The target is an ATP synthase F1 complex delta/epsilon subunit N-terminal domain-containing protein from Actinomycetaceae.

Target sequence: MALQVSIVSRQAELFRGEATHVAIPTVTGSLGILPGRQPLLAAMQAGTVDLTLVGGGTRSIDVDEGFASVDEDEVTIVVDRQIGDQSE

Starting nanobody, numbered sequentially along the chain: QVQLVESGGGLVQAGGSLRLSCAASGSGINIEIMGWYRQAPGKQRDFLAVISRSGLILYADSVKGRFTISRDNAKNTAYLQMNSLKVEDTAVYYCAAVDSRSPTTLYWGQGTQVTVSS

Co-folded model of the target and the binder:
Amino acid sequence: MALQVSIVSRQAELFRGEATHVAIPTVTGSLGILPGRQPLLAAMQAGTVDLTLVGGGTRSIDVDEGFASVDEDEVTIVVDRQIGDQSE
Amino acid sequence: QVQLVESGGGLVQAGGSLRLSCAASGSGINIEIMGWYRQAPGKQRDFLAVISRSGLILYADSVKGRFTISRDNAKNTAYLQMNSLKVEDTAVYYCAAVDSRSPTTLYWGQGTQVTVSS
Repeated sequence: MALQVSIVSRQAELFRGEATHVAIPTVTGSLGILPGRQPLLAAMQAGTVDLTLVGGGTRSIDVDEGFASVDEDEVTIVVDRQIGDQSE
Repeated sequence: QVQLVESGGGLVQAGGSLRLSCAASGSGINIEIMGWYRQAPGKQRDFLAVISRSGLILYADSVKGRFTISRDNAKNTAYLQMNSLKVEDTAVYYCAAVDSRSPTTLYWGQGTQVTVSS
């Protein structure tokens, strides 16, 4: 089906929408999240959150460290800040 | 290896408060994330709250405003302050933790029973 995705930083909501796939950066590599996944709590390192959107588009958001919580197809990603706003 | 020990569960009247504690221990541990889940009989384990070492927090909508998560990084301990308790909060409450070196491995405590009576 679809994932309900929220990505928030300490300052702002960075994304809210539906996706068919979410990839998050972890210290052991990128972790892919699909609809129907068992509950997950994962520590994230700084890197890129990659979204495949419902409707076929993609979105990439560069973030600092944080975590992802997945439950019943709800993916909530909480990060310290968006790196894109902090430059590269 | 991470070991988690919960405490503070018990019987409480509806409208009352209870504070749960979870202490993490283990050789060389660096606990990145600590959180609380609960499981009522016949239901799946539900997410309640999580807090990172840097203080990033997420609550489930069902408990937002009533429950408060905190942690003491020096003690590797997380706390769940539960206020305005309802009968539907009756469940086994589980502490969970993620060590920084295994970012997707979720360690679990043994669980502590919370029973809310009317």

Every structure and effect described here comes from a computed prediction, not from a measurement.

## Mutant 1: I33->F

Q: What happens when I33->F puts an aromatic ring in the binder's CDR1?

A: The modelled interaction gets much weaker. I33 sits against the target's L41, A43 and F67, whereas the mutant cannot be placed reliably on the target. Phenylalanine is also hydrophobic, so the likely problem is its size or shape. The starting sequence remains the working design.

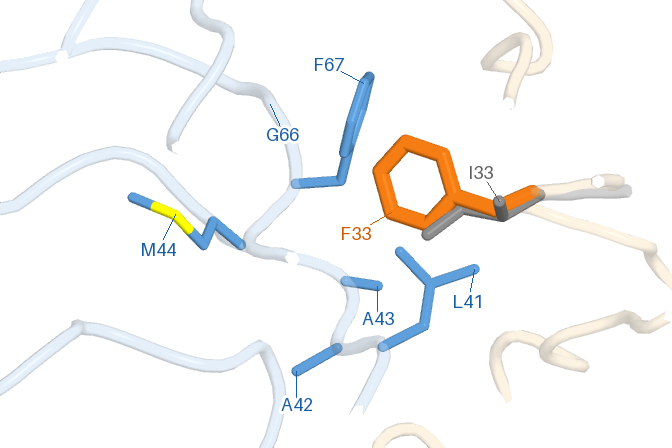
I33->F, with the old side chain gray, the new one orange, and target residues including L41, A43 and F67 blue. These views use one predicted model apiece and draw its polar contacts as dashes; the text counts only contacts that most of the models share.

## Mutant 2: I33->V and L56->F

Q: How does the binder fare with the smaller I33->V and the larger L56->F together?

A: It is predicted to bind far worse. L56, in CDR2, lies against target residues R10, F67, V78, V79 and D80. Valine may underfill one site or phenylalanine crowd the other, but no dependable complex emerges and neither substitution can be singled out.

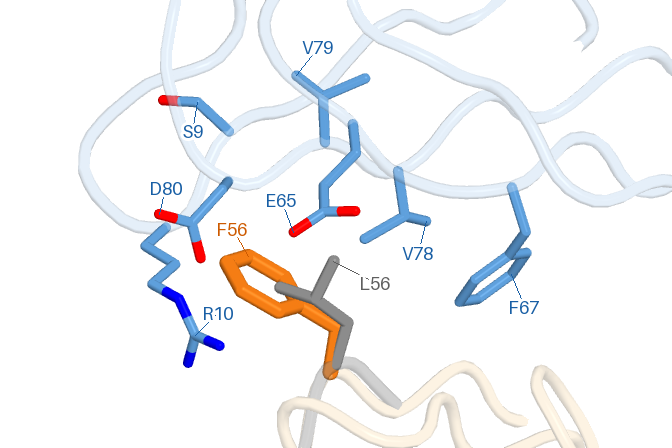
L56->F, overlaid on the working design's pose beside target R10, F67, V78 and D80.

## Mutant 3: G55->A and L56->N

Q: What do the neighbouring CDR2 substitutions G55->A and L56->N do?

A: They bring a large predicted loss. Binder G55 only grazes target R10, while L56 covers a partly hydrophobic surface that polar asparagine may suit poorly. The mutant's placement is uncertain, and this pair alone cannot separate the two effects.

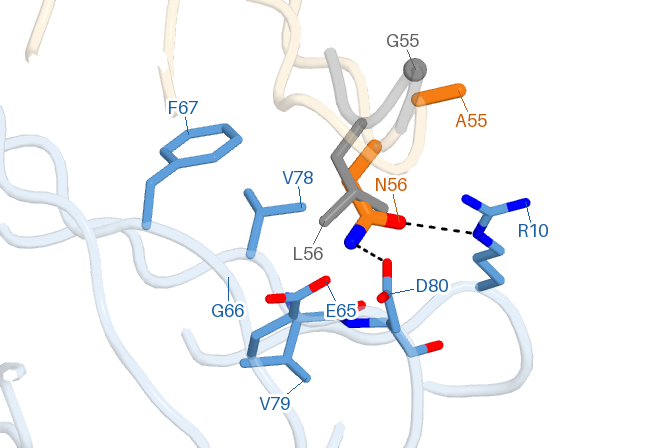
G55->A and L56->N near target R10, F67, V78 and D80.

## Mutant 4: S52->D and L106->F

Q: Does pairing S52->D in CDR2 with L106->F in CDR3 help or hurt?

A: It is expected to hurt badly. Binder S52 meets target F67 and binder L106 meets target L41, but the mutant has no convincing bound arrangement. A charge beside an aromatic ring, extra bulk beside leucine, or both could be responsible.

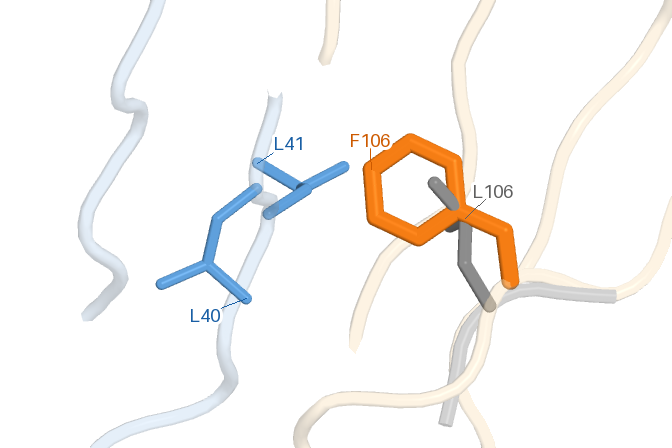
L106->F beside target L40 and L41.

## Mutant 5: I33->P and L58->I

Q: What follows from combining I33->P with L58->I in the binder?

A: The pair is computed to be highly unfavorable. L58, in CDR2, rests on target F67 and T76, and the new contacts cannot be established. Proline may distort CDR1, while isoleucine branches closer to the backbone than leucine and may fit differently.

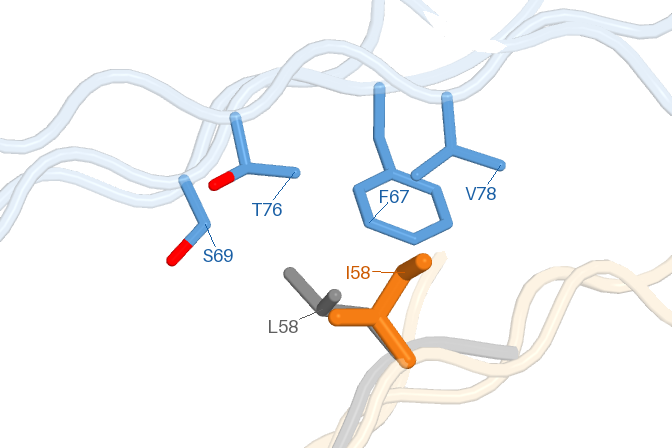
L58->I, laid onto the working design's pose near target F67, S69, T76 and V78.

## Mutant 6: L58->I

Q: What does the binder substitution L58->I do alone?

A: It causes a large predicted loss. Leucine's contact with target F67 and T76 gives way to an uncertain placement of the whole binder. Since the two side chains are isomers, shape appears to matter here, beyond hydrophobicity. This substitution could account for mutant 5 without any contribution from proline.

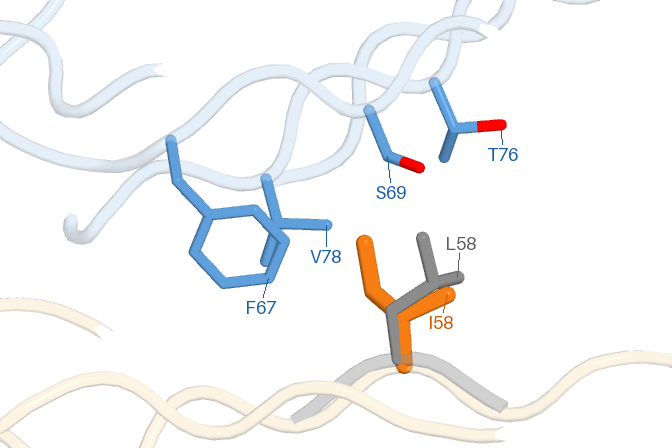
L58->I superimposed on the working design's pose, with target F67, S69, T76 and V78.

## Mutant 7: L58->Y and V98->T

Q: What if the binder gains hydroxyl groups through L58->Y and, in CDR3, V98->T?

A: The modelled interaction weakens sharply. Y58 keeps target F67 and T76 and also reaches V8 and V78. T98 replaces valine's nonpolar contact with target L41 by a hydrogen bond to its backbone.

Elsewhere, binder S54 loses its backbone hydrogen bond to target R10, and binder P103 loses both its contact with target T26 and its backbone bond to A43. The new contacts seem to come at the cost of the overall fit.

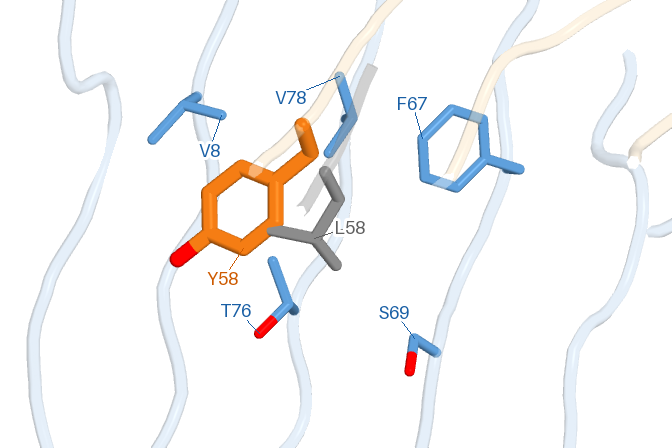
L58->Y among target V8, F67, T76 and V78.

## Mutant 8: L56->R and V98->Y

Q: How do two larger binder side chains, from L56->R and V98->Y, affect the interaction?

A: The mutant is predicted to bind much worse, and its position on the target is unresolved. Arginine brings positive charge to a site beside target R10, and tyrosine adds bulk where valine met target L41. Either could disrupt the interface.

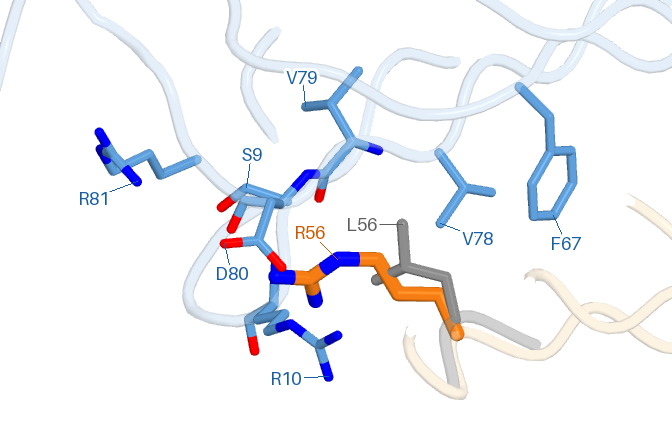
L56->R, overlaid on the working design's pose near target R10, F67, V78 and D80.

## Mutant 9: S100->R

Q: What is the effect of S100->R in the binder's CDR3?

A: The modelled interaction gets stronger. Serine only brushes target V27, whereas arginine forms a salt bridge with target E65. The long, positive side chain probably adds an attraction while giving up little. This mutant becomes the working design.

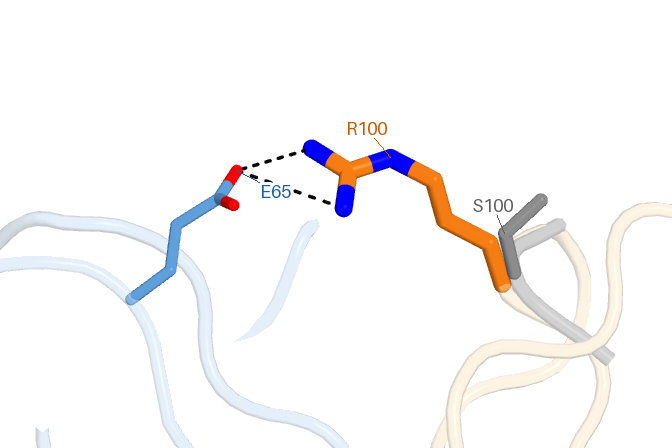
S100->R beside target E65.

## Mutant 10: P103->H

Q: With R100 in place, how does the binder respond to P103->H in CDR3?

A: The predicted loss is large. Histidine retains contact with target T26, V27 and T28, keeps the backbone bond to A43, and adds a hydrogen bond to T28. However, it no longer nestles against A43. The binder also loses R100's salt bridge and a hydrogen bond from S54 to target R10, which plausibly outweighs the new bond.

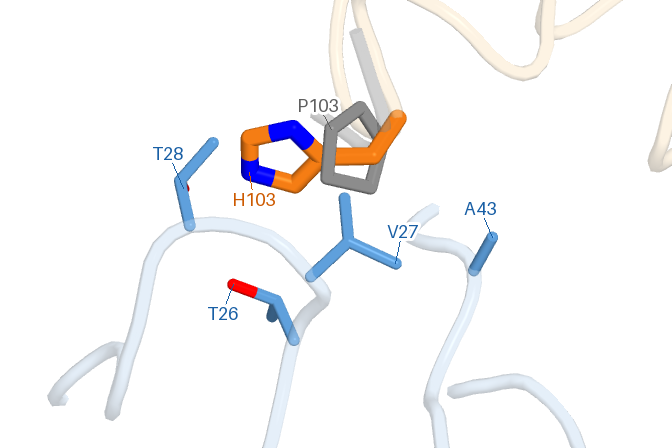
P103->H with target T26, V27, T28 and A43.

## Mutant 11: L56->R and R100->M

Q: What happens when the binder gains one arginine and loses another, through L56->R and R100->M?

A: This is expected to hurt greatly. Methionine cannot form the salt bridge with target E65, and arginine again replaces the leucine beside target R10 and F67. Both are plausible costs, though there is no trustworthy bound structure to check them against.

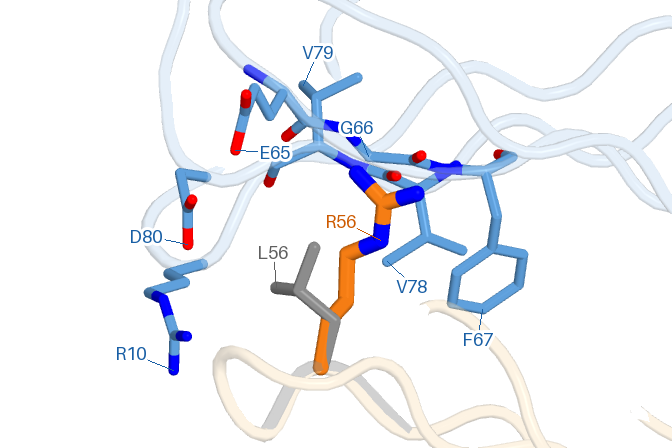
L56->R, laid onto the working design's pose beside target R10, E65, F67 and D80.

## Mutant 12: I33->E

Q: How does I33->E, an acidic substitution in the binder's CDR1, fare?

A: It is computed to be unfavorable. Glutamate still meets target L41, A43 and F67. Binder T104 gains contact with target L31, and binder E32 is no longer near the like charge of target E65. These contacts do not explain the loss, but placing a charge against a hydrophobic patch might.

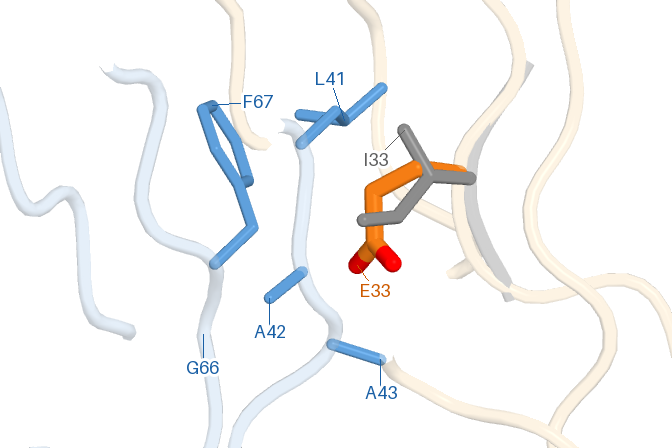
I33->E against target L41, A43 and F67.

## Mutant 13: I33->L and V98->I

Q: What comes of two aliphatic substitutions in the binder, I33->L and V98->I?

A: The result is a large predicted gain. L33 meets the same target residues, L41, A43 and F67, and I98 still meets L41, while binder S52 loses contact with target F67. The contacts alone do not explain the gain. A closer hydrophobic fit is plausible, but neither substitution can be credited separately. Both join R100 in the working design.

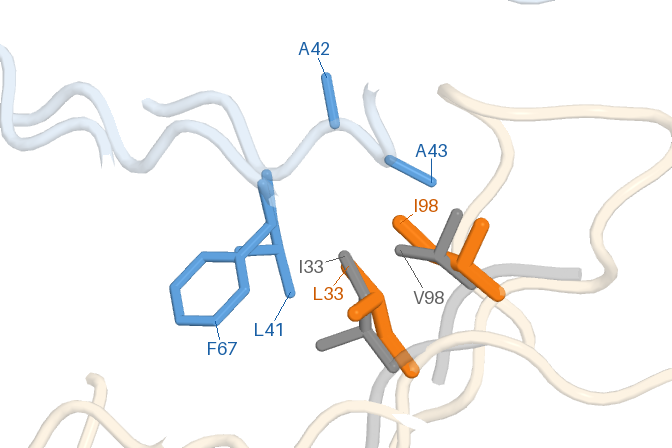
I33->L and V98->I beside target L41, A42, A43 and F67.

## Mutant 14: P103->M

Q: Does the binder benefit or suffer from the flexible side chain of P103->M?

A: It is predicted to bind far worse. Methionine keeps contact with target T26 and the backbone bond to A43, but loses proline's close fit against V27, T28 and A43. Binder S52 regains target F67, apparently without compensating. Together with histidine's result, this suggests that the site suits proline's compact, rigid ring.

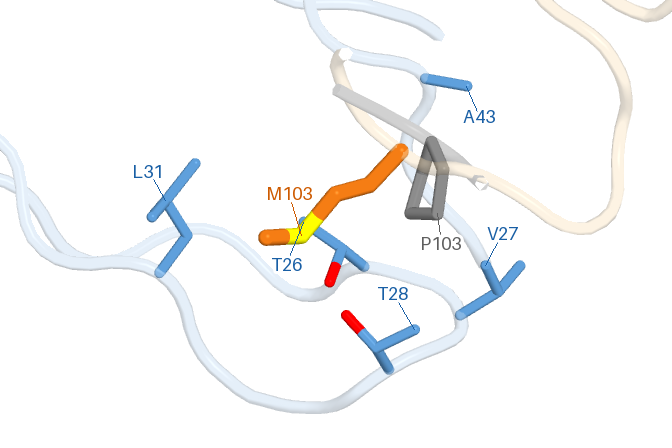
P103->M near target T26, V27, T28 and A43.

## Mutant 15: G55->A

Q: What does G55->A do by itself in the binder's CDR2?

A: The modelled interaction is essentially unchanged. Alanine, like glycine, makes only glancing contact with target R10, and it is not carried forward. This points to L56->N as the likelier cause in mutant 3, although the background sequence differs.

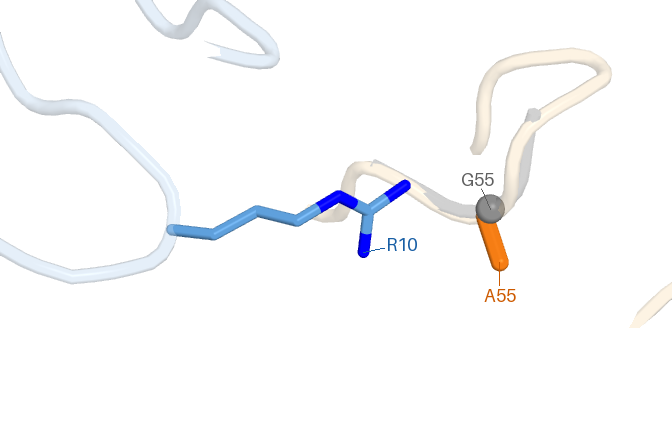
G55->A beside target R10.

## Mutant 16: L58->E

Q: What results when L58->E places a negative charge in the binder's CDR2?

A: The modelled interaction becomes much weaker. Glutamate touches target F67 and T76 just as leucine does, so the contacts offer no explanation. Partly shielding its charge from water may be costly, and it lacks leucine's shape. L58 stays.

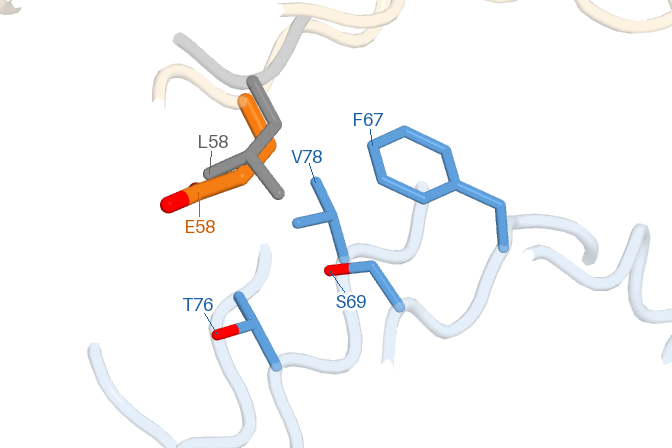
L58->E with target F67, S69, T76 and V78.

## What the predictions favor

The best design is mutant 13, which carries I33->L, V98->I and S100->R and is predicted to bind far better than the starting nanobody.

Final sequence: QVQLVESGGGLVQAGGSLRLSCAASGSGINIELMGWYRQAPGKQRDFLAVISRSGLILYADSVKGRFTISRDNAKNTAYLQMNSLKVEDTAVYYCAAIDRRSPTTLYWGQGTQVTVSS

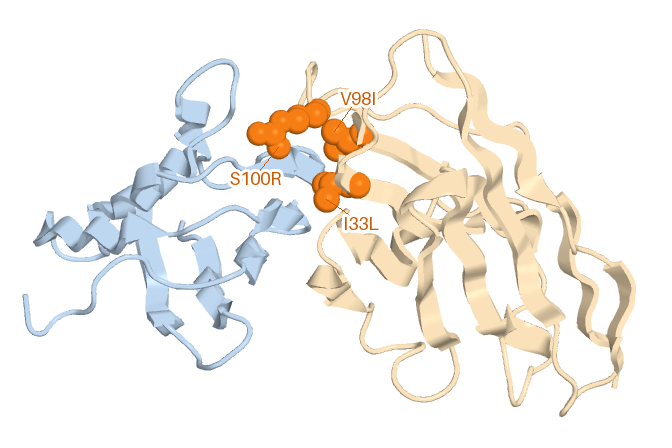
The whole final complex, with the target pale blue, the binder pale orange, and side chains that differ from the start as orange spheres.

The predictions favor aliphatic side chains over the target's hydrophobic strands, around L41, A43 and F67. Binder L33 and I98 are favored as a pair, alongside V50, which was never varied. L58 appears to need leucine's particular shape. L56 is also worth keeping, although its replacements were only tested with other substitutions.

Toward the target's loops, the predictions favor arginine at binder position 100 to pair with target E65, and proline at 103 to fit against target T26, V27 and T28 while bonding to the backbone of A43. Binder S54 supplies hydrogen bonding to target R10.

They argue against an aromatic ring at binder position 33, acidic side chains at 33 or 58, and larger residues at 103. They also disfavor new contacts that come at the expense of existing hydrogen bonds or the salt bridge.